Scientist: The target is a DUF2524 family protein from an unclassified Sporosarcina, and the binder is a nanobody.

Target sequence: MIDRIPDELEITKQQLALCKQQDCLLEKIEMKLHAMKKIAQYAAEHELTLEERTRQNKELEEHQSIIRGLEQEYGELLKQRRNDFPLQ

Starting nanobody: EVQLVESGGGLVQPGGSLRLSCAASGVTSSNSVMGWFRQAPGKGREFVATHLLPYRSGRTNYADSVKGRFTISRDNAGNSVYLQMNSLRAEDTAVYYCLFLPFGVSGEAGLTKYWGQGTQVTVSS

Modelled complex:
Amino acid sequence: MIDRIPDELEITKQQLALCKQQDCLLEKIEMKLHAMKKIAQYAAEHELTLEERTRQNKELEEHQSIIRGLEQEYGELLKQRRNDFPLQ
Amino acid sequence: EVQLVESGGGLVQPGGSLRLSCAASGVTSSNSVMGWFRQAPGKGREFVATHLLPYRSGRTNYADSVKGRFTISRDNAGNSVYLQMNSLRAEDTAVYYCLFLPFGVSGEAGLTKYWGQGTQVTVSS
Repeated sequence: MIDRIPDELEITKQQLALCKQQDCLLEKIEMKLHAMKKIAQYAAEHELTLEERTRQNKELEEHQSIIRGLEQEYGELLKQRRNDFPLQ
Repeated sequence: EVQLVESGGGLVQPGGSLRLSCAASGVTSSNSVMGWFRQAPGKGREFVATHLLPYRSGRTNYADSVKGRFTISRDNAGNSVYLQMNSLRAEDTAVYYCLFLPFGVSGEAGLTKYWGQGTQVTVSS
């Protein structure tokens, strides 16, 4: 059986779903960036002990690692969008 | 090694303007705070302004005493920071220090403060 070409409404729903997934990923990235900015700003304005500096920098490393993972997911979603809905 | 070179200080009359510059070298992190602190004679070092060079967008913060008069900016490469000081007052007289604070890096470099040598700003008639 030959797969039928999706109609225009079904293509639009699929594109909307991908856009919502992209927005969700970008929101998660923004939340992590905001948390990182608050930690860095506090450290610039206050004197940290060695223990505080070590702990807070490790937290920043963890946020960066999460952001890198989310950016990889975002990149894969962009590839999927281009493959499923090629530009004319 | 991180090195900070400050410039732009001097003597100015009340109501005048100065622009401070700080160039950082030996930096490898794209995430950092740069900013300005000042120290008047007999007082502790106090916060003036910071510019956060973030992953996606910049963020500035100012001490209440300088809001509306001072503007911090940073070049696109992130290695230089500037402080435009307008409507200067006698109480702005101090040695101004540039701060560089990398963050989100492994090891001892993360959240380590690097300071410049300072540049004197004197506001006097």

Where do they meet?

Colleague: On a mostly helical surface, where the target's A40, A43 and A44 form a small nonpolar patch among larger residues such as K37, R53, N57 and L60. All structures and binding outcomes here are computed predictions, not experimental measurements. Numbering runs sequentially along each chain, not by an antibody scheme.

Scientist: What do L52S, T112L and K113Q do to the nanobody?

Colleague: The mutant ranks lower than the start, which remains the parent sequence. Originally, L52 rests against target K37, T112 hydrogen-bonds to target R53, and K113 forms a salt bridge with target E47. The mutant cannot be placed reliably, so its contacts offer no explanation.

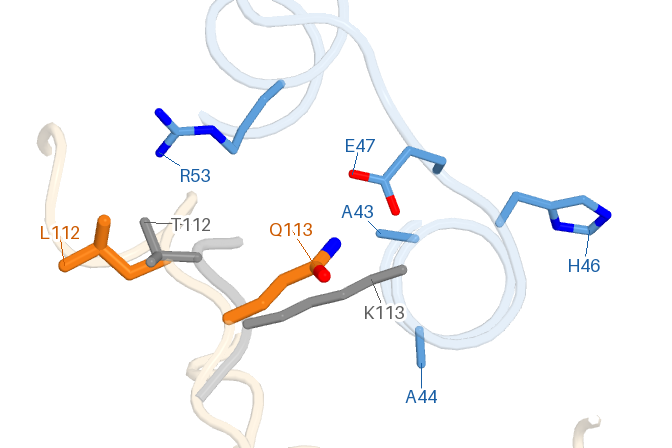
K113Q and T112L overlaid on the parent's pose near target E47 and R53, with old side chains gray, new ones orange and target residues blue. In every panel, a dashed line is a polar contact in that particular model; the discussion ignores those that don't recur across predictions.

Scientist: What about V105I in CDR3?

Colleague: The ranking holds level, so valine stays. Both residues hydrogen-bond to target N57 through the backbone, which an extra methyl group need not disturb.

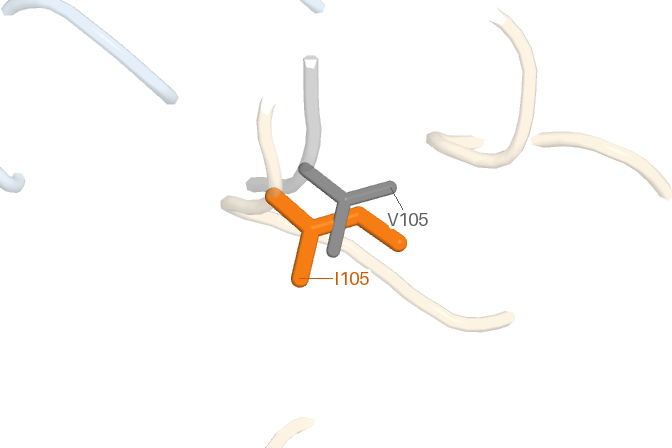
V105I, with no target residue near enough to draw.

Scientist: And L99V, also in CDR3?

Colleague: It ranks about the same and is not kept. The shorter side chain leaves target A44, and the loop's backbone bonds to target N57 disappear. New contacts from binder F37 and T50 to target E45 may compensate.

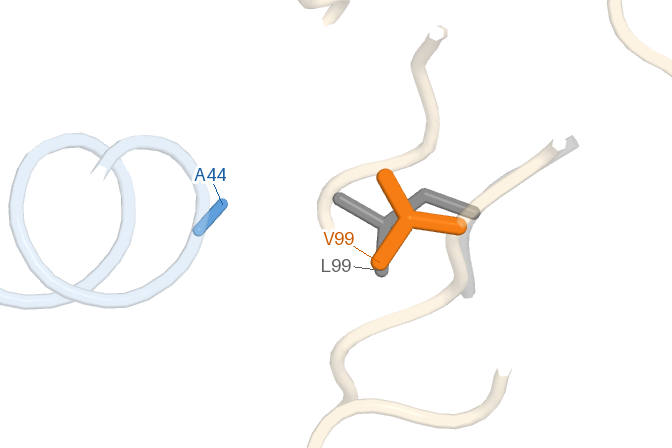
L99V beside target A44.

Scientist: How does L101M fare?

Colleague: It brings a large predicted gain and enters the parent sequence. Leucine at this CDR3 position touches target A43 and A44, while methionine also reaches A40. Its flexible, unbranched chain probably fits the alanine patch better. Binder N61 also gains contact with target Q41.

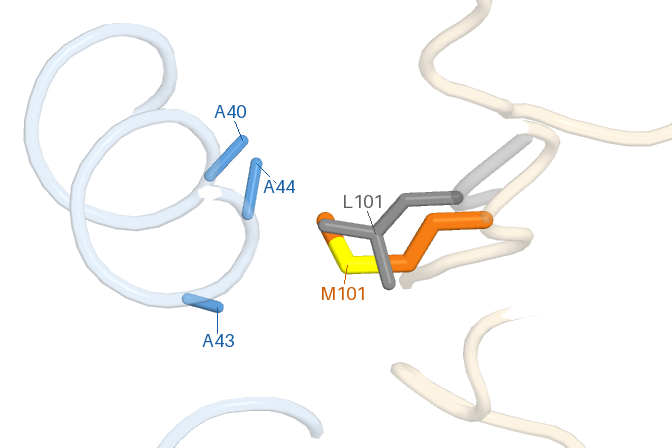
L101M with target A40, A43 and A44.

Scientist: Suppose V33I, R56W and L111F come together.

Colleague: The modelled interaction gets weaker, and none is kept. In CDR1, I33 meets target A40 and A44, while W56 in CDR2 finds no steady partner. In CDR3, F111 adds target I39 and A40 to leucine's contacts, but binder F103 loses target M36. More contact need not mean a better fit, though no single substitution can be blamed.

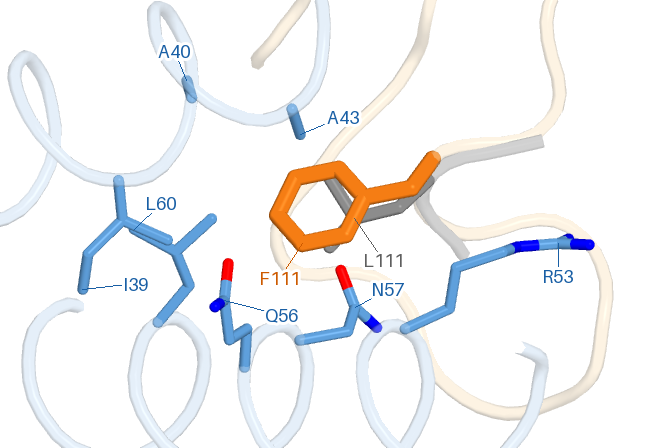
L111F amid target I39, A40, A43, R53 and L60.

Scientist: And P54S, R59K and L111E?

Colleague: That mutant ranks far lower and is dropped. It has no dependable modelled position. In the parent sequence, R59 leans on target K37, and L111 nestles among target A43, R53, Q56, N57 and L60. Burying a charge there could be costly, but the two CDR2 changes may contribute.

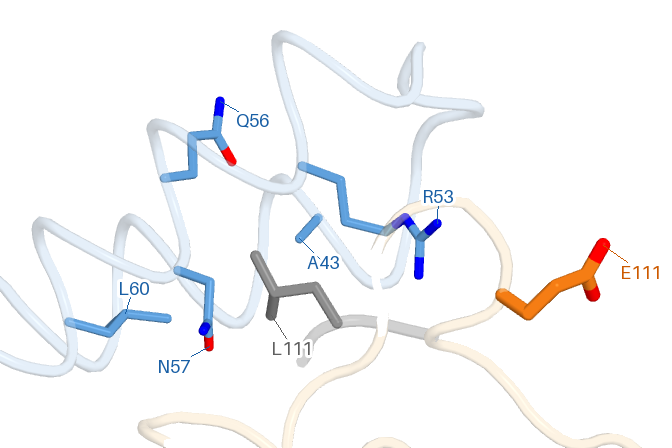
L111E overlaid on the parent's pose near target A43, R53 and L60.

Scientist: What comes of L52I with P54T in CDR2?

Colleague: The pair is predicted to stabilize the complex, and both carry forward. I52 keeps target K37 and adds Q41, while T54 reaches K37 where proline had no steady contact. Binder S57 also hydrogen-bonds to that lysine, and binder Y55 meets target I67, suggesting a better-seated loop.

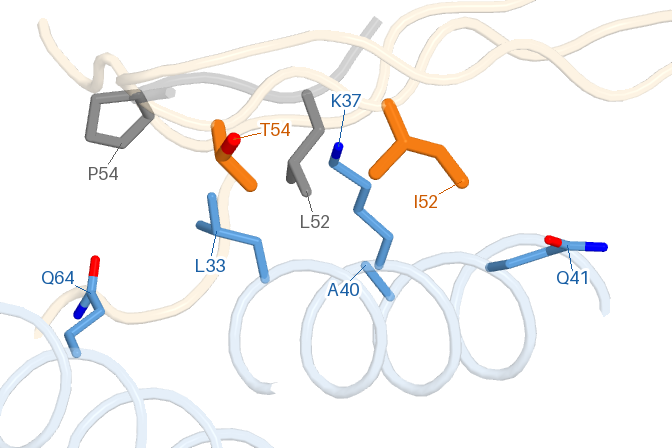
L52I and P54T near target K37 and Q41.

Scientist: What does L111H do?

Colleague: It causes a large predicted loss, so leucine stays. Histidine hydrogen-bonds to target Q56 and N57 but gives up L60. Binder G104 and V105 lose their backbone bonds to target N57, and binder N31 its bond to target Q64. The new polar contacts apparently cannot replace what leucine supports.

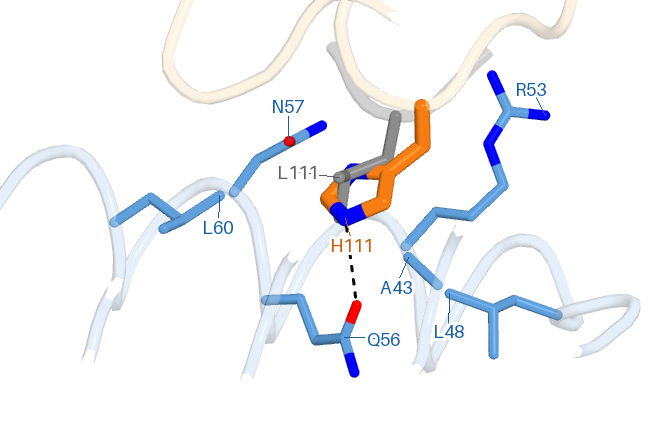
L111H with target Q56, N57 and L60.

Scientist: And V105H with L111V?

Colleague: This ranks lower and is set aside. H105 loses the backbone bond to target N57. The smaller V111 no longer reaches target A43, Q56 or L60, and binder T112 loses its bond to target R53. Either substitution could be responsible.

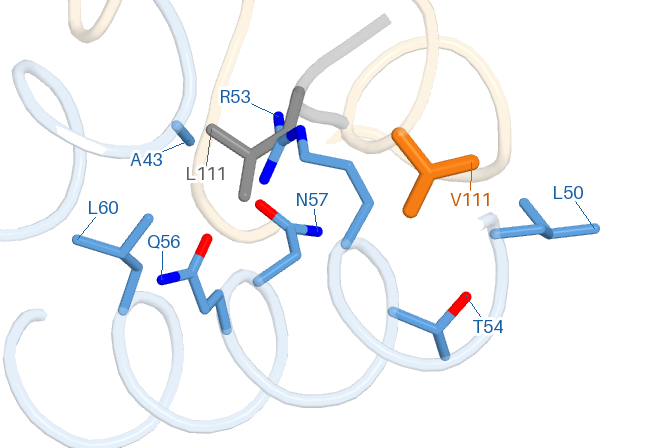
L111V near target A43, R53, N57 and L60.

Scientist: How about V33I alone?

Colleague: The prediction hardly moves, and valine remains. Isoleucine extends contact from target A40 to A44 without evident benefit. This hints that R56W or L111F drove the earlier loss, although the parent sequence differs.

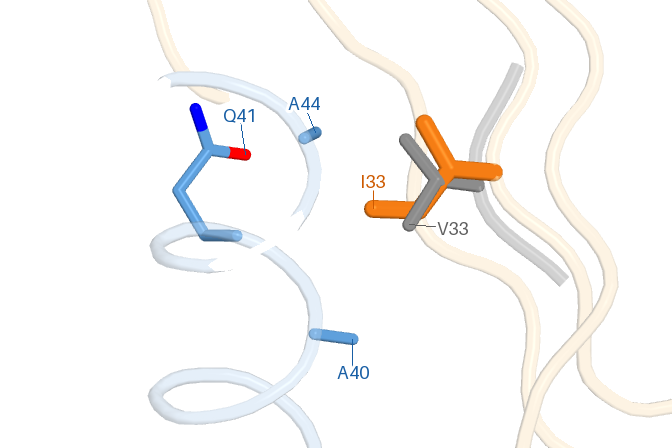
V33I beside target A40, Q41 and A44.

Scientist: What happens with I52L, T54L and K113R?

Colleague: The modelled interaction gets stronger, making this the parent sequence. The restored L52 touches target K37, A40 and Q41, and L54 extends beyond K37 to the target's hydrophobic L33 and M36. In CDR3, R113 trades lysine's bonds to the backbone of target A43 and H46 for a salt bridge with E47. Together these seem to outweigh losing binder V33's contact with target A40 and binder S57's bond to target K37.

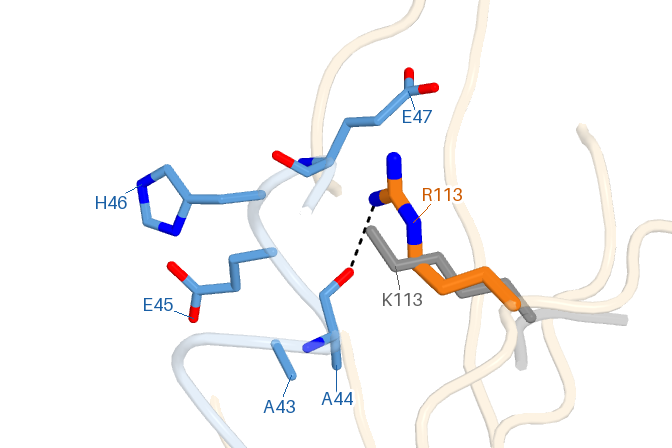
K113R with target A43, A44, H46 and E47.

Scientist: And L52Y, L54W and G110E?

Colleague: They are predicted to destabilize the complex greatly and are discarded. Y52 loses target Q41, W54 shifts from target K37 toward Q64 and I67, and E110 in CDR3 presses against target N57. The CDR3 backbone bonds to N57 vanish. The added bulk may displace both loops, despite a new salt bridge from binder R59 to target E30.

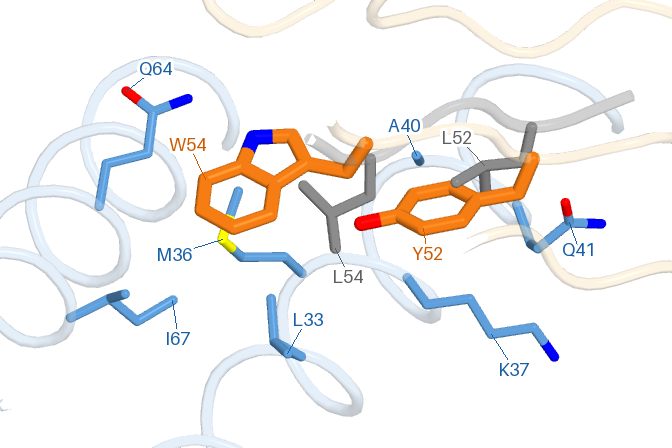
L52Y and L54W near target M36, K37, Q64 and I67.

Scientist: Does R59K change anything?

Colleague: The ranking is essentially unchanged, so arginine stays. Either side chain only grazes target K37.

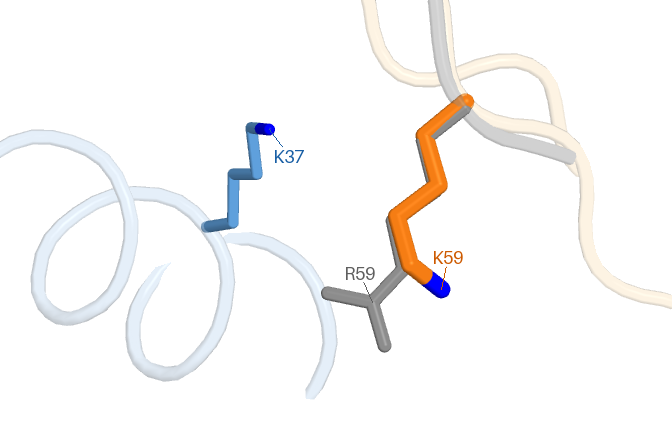
R59K beside target K37.

Scientist: What about Y55S, V105S and R113K?

Colleague: That is a predicted loss, and the parent sequence stands. S55 retains little of tyrosine's contact with target L33, whereas S105 keeps the backbone bond to target N57. K113 loses the salt bridge to target E47, and binder L99 leaves target A44.

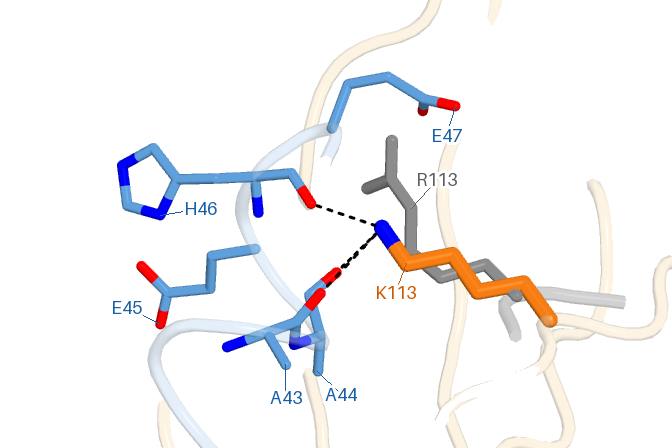
R113K from this triple mutant, near target A44, H46 and E47.

Scientist: And T50Y with R113L?

Colleague: The mutant ranks lower, so neither is adopted. Y50 in CDR2 keeps a hydrogen bond to target Q41 and adds one to E45, but binder F47 and L99 lose contacts. L113 merely brushes target A43, and its side chain cannot supply arginine's polar interactions. Either change may matter.

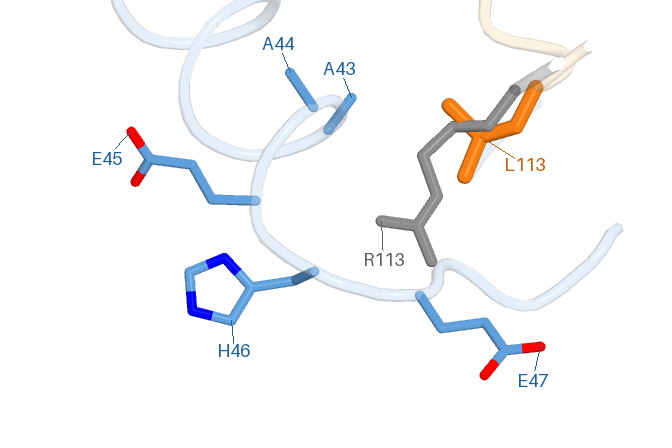
R113L near target A43, A44 and E47.

Scientist: What does R113K do by itself?

Colleague: It ranks about level, and arginine is retained. Lysine gives up target E47 but hydrogen-bonds to the backbone of target A43, A44 and H46, apparently a fair exchange. That points to Y55S or V105S in the triple mutant's loss, and to the CDR2 leucines in the earlier predicted gain.

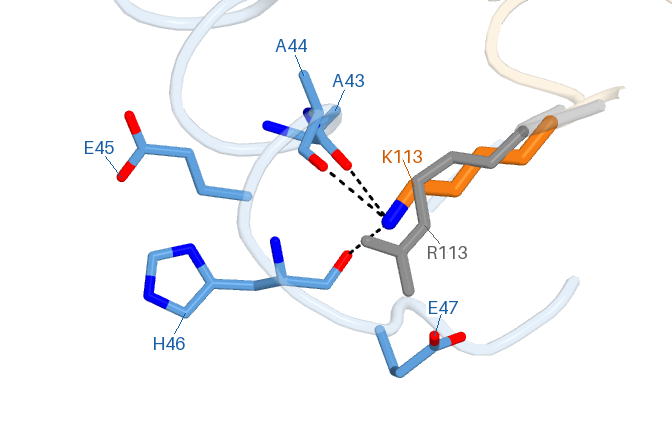
R113K alone, with target A43, A44, H46 and E47.

Scientist: How does G104F in CDR3 turn out?

Colleague: It weakens the modelled interaction, so glycine stays. Phenylalanine touches target M36 and Q64 but forfeits glycine's backbone bonds to target N57 and Q64. Glycine may permit a loop shape that those bonds need.

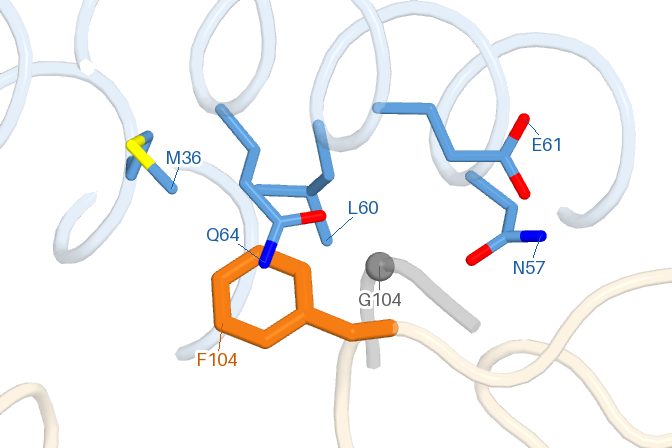
G104F among target M36, N57 and Q64.

Scientist: And N31A with L111G?

Colleague: The predicted loss is large, and both are dropped. No trustworthy arrangement of the complex emerges. N31 in CDR1 only skims target Q64, so removing the well-surrounded L111 side chain is the likelier cause, though it is not isolated.

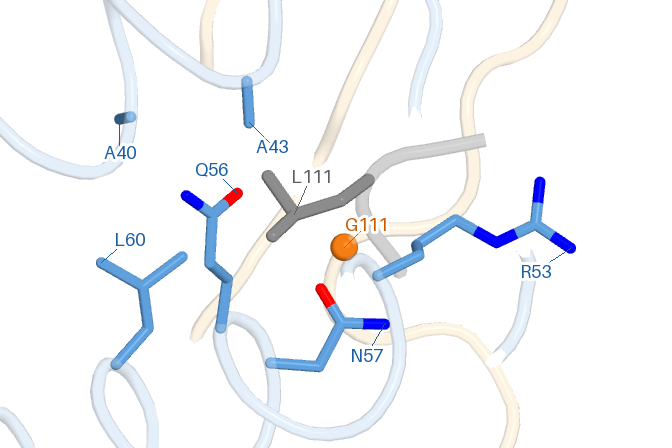
L111G overlaid on the parent's pose near target A43, R53 and L60.

Scientist: What about L111I?

Colleague: It ranks lower and is not kept. Isoleucine still meets target A43, Q56, N57 and L60, but backbone hydrogen bonds replace leucine's snug contact with target R53. Binder R113 also loses its packing against target E47. Branching closer to the backbone may suit this spot less well.

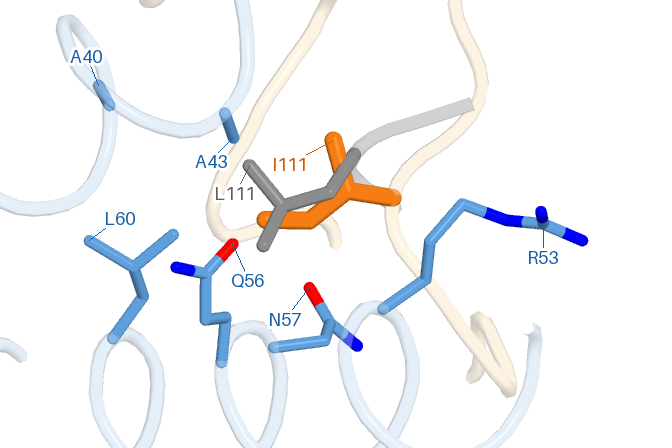
L111I amid target A43, R53, Q56, N57 and L60.

Scientist: Which design is best overall?

Colleague: The one carrying P54L, L101M and K113R relative to the start, which it outranks by a wide margin.

Its sequence: EVQLVESGGGLVQPGGSLRLSCAASGVTSSNSVMGWFRQAPGKGREFVATHLLLYRSGRTNYADSVKGRFTISRDNAGNSVYLQMNSLRAEDTAVYYCLFMPFGVSGEAGLTRYWGQGTQVTVSS

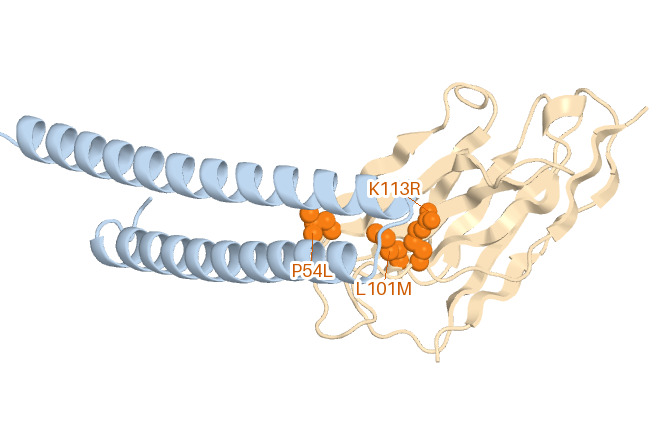
The final complex, with the target pale blue, the binder pale orange, and P54L, L101M and K113R as orange spheres.

Scientist: So what does this target want from a binder?

Colleague: The predictions favor well-fitted nonpolar side chains. Methionine at binder position 101, lying over the target's alanine patch, is the clearest single predicted gain. Leucine is preferred at 111, between target A43, R53 and L60: every mutant replacing it ranks lower, with histidine and isoleucine tested alone. Leucines at 52 and 54 suit the surface around target L33, M36 and K37, though that evidence comes from combined substitutions.

They also favor glycine at binder 104, intact CDR3 backbone bonds to target N57, and either arginine or lysine at binder 113, near the target's H46 and E47 loop. They argue against shrinking position 111 or making it polar, and against adding aromatic bulk just to gain contacts, since every mutant with a new aromatic residue ranks lower.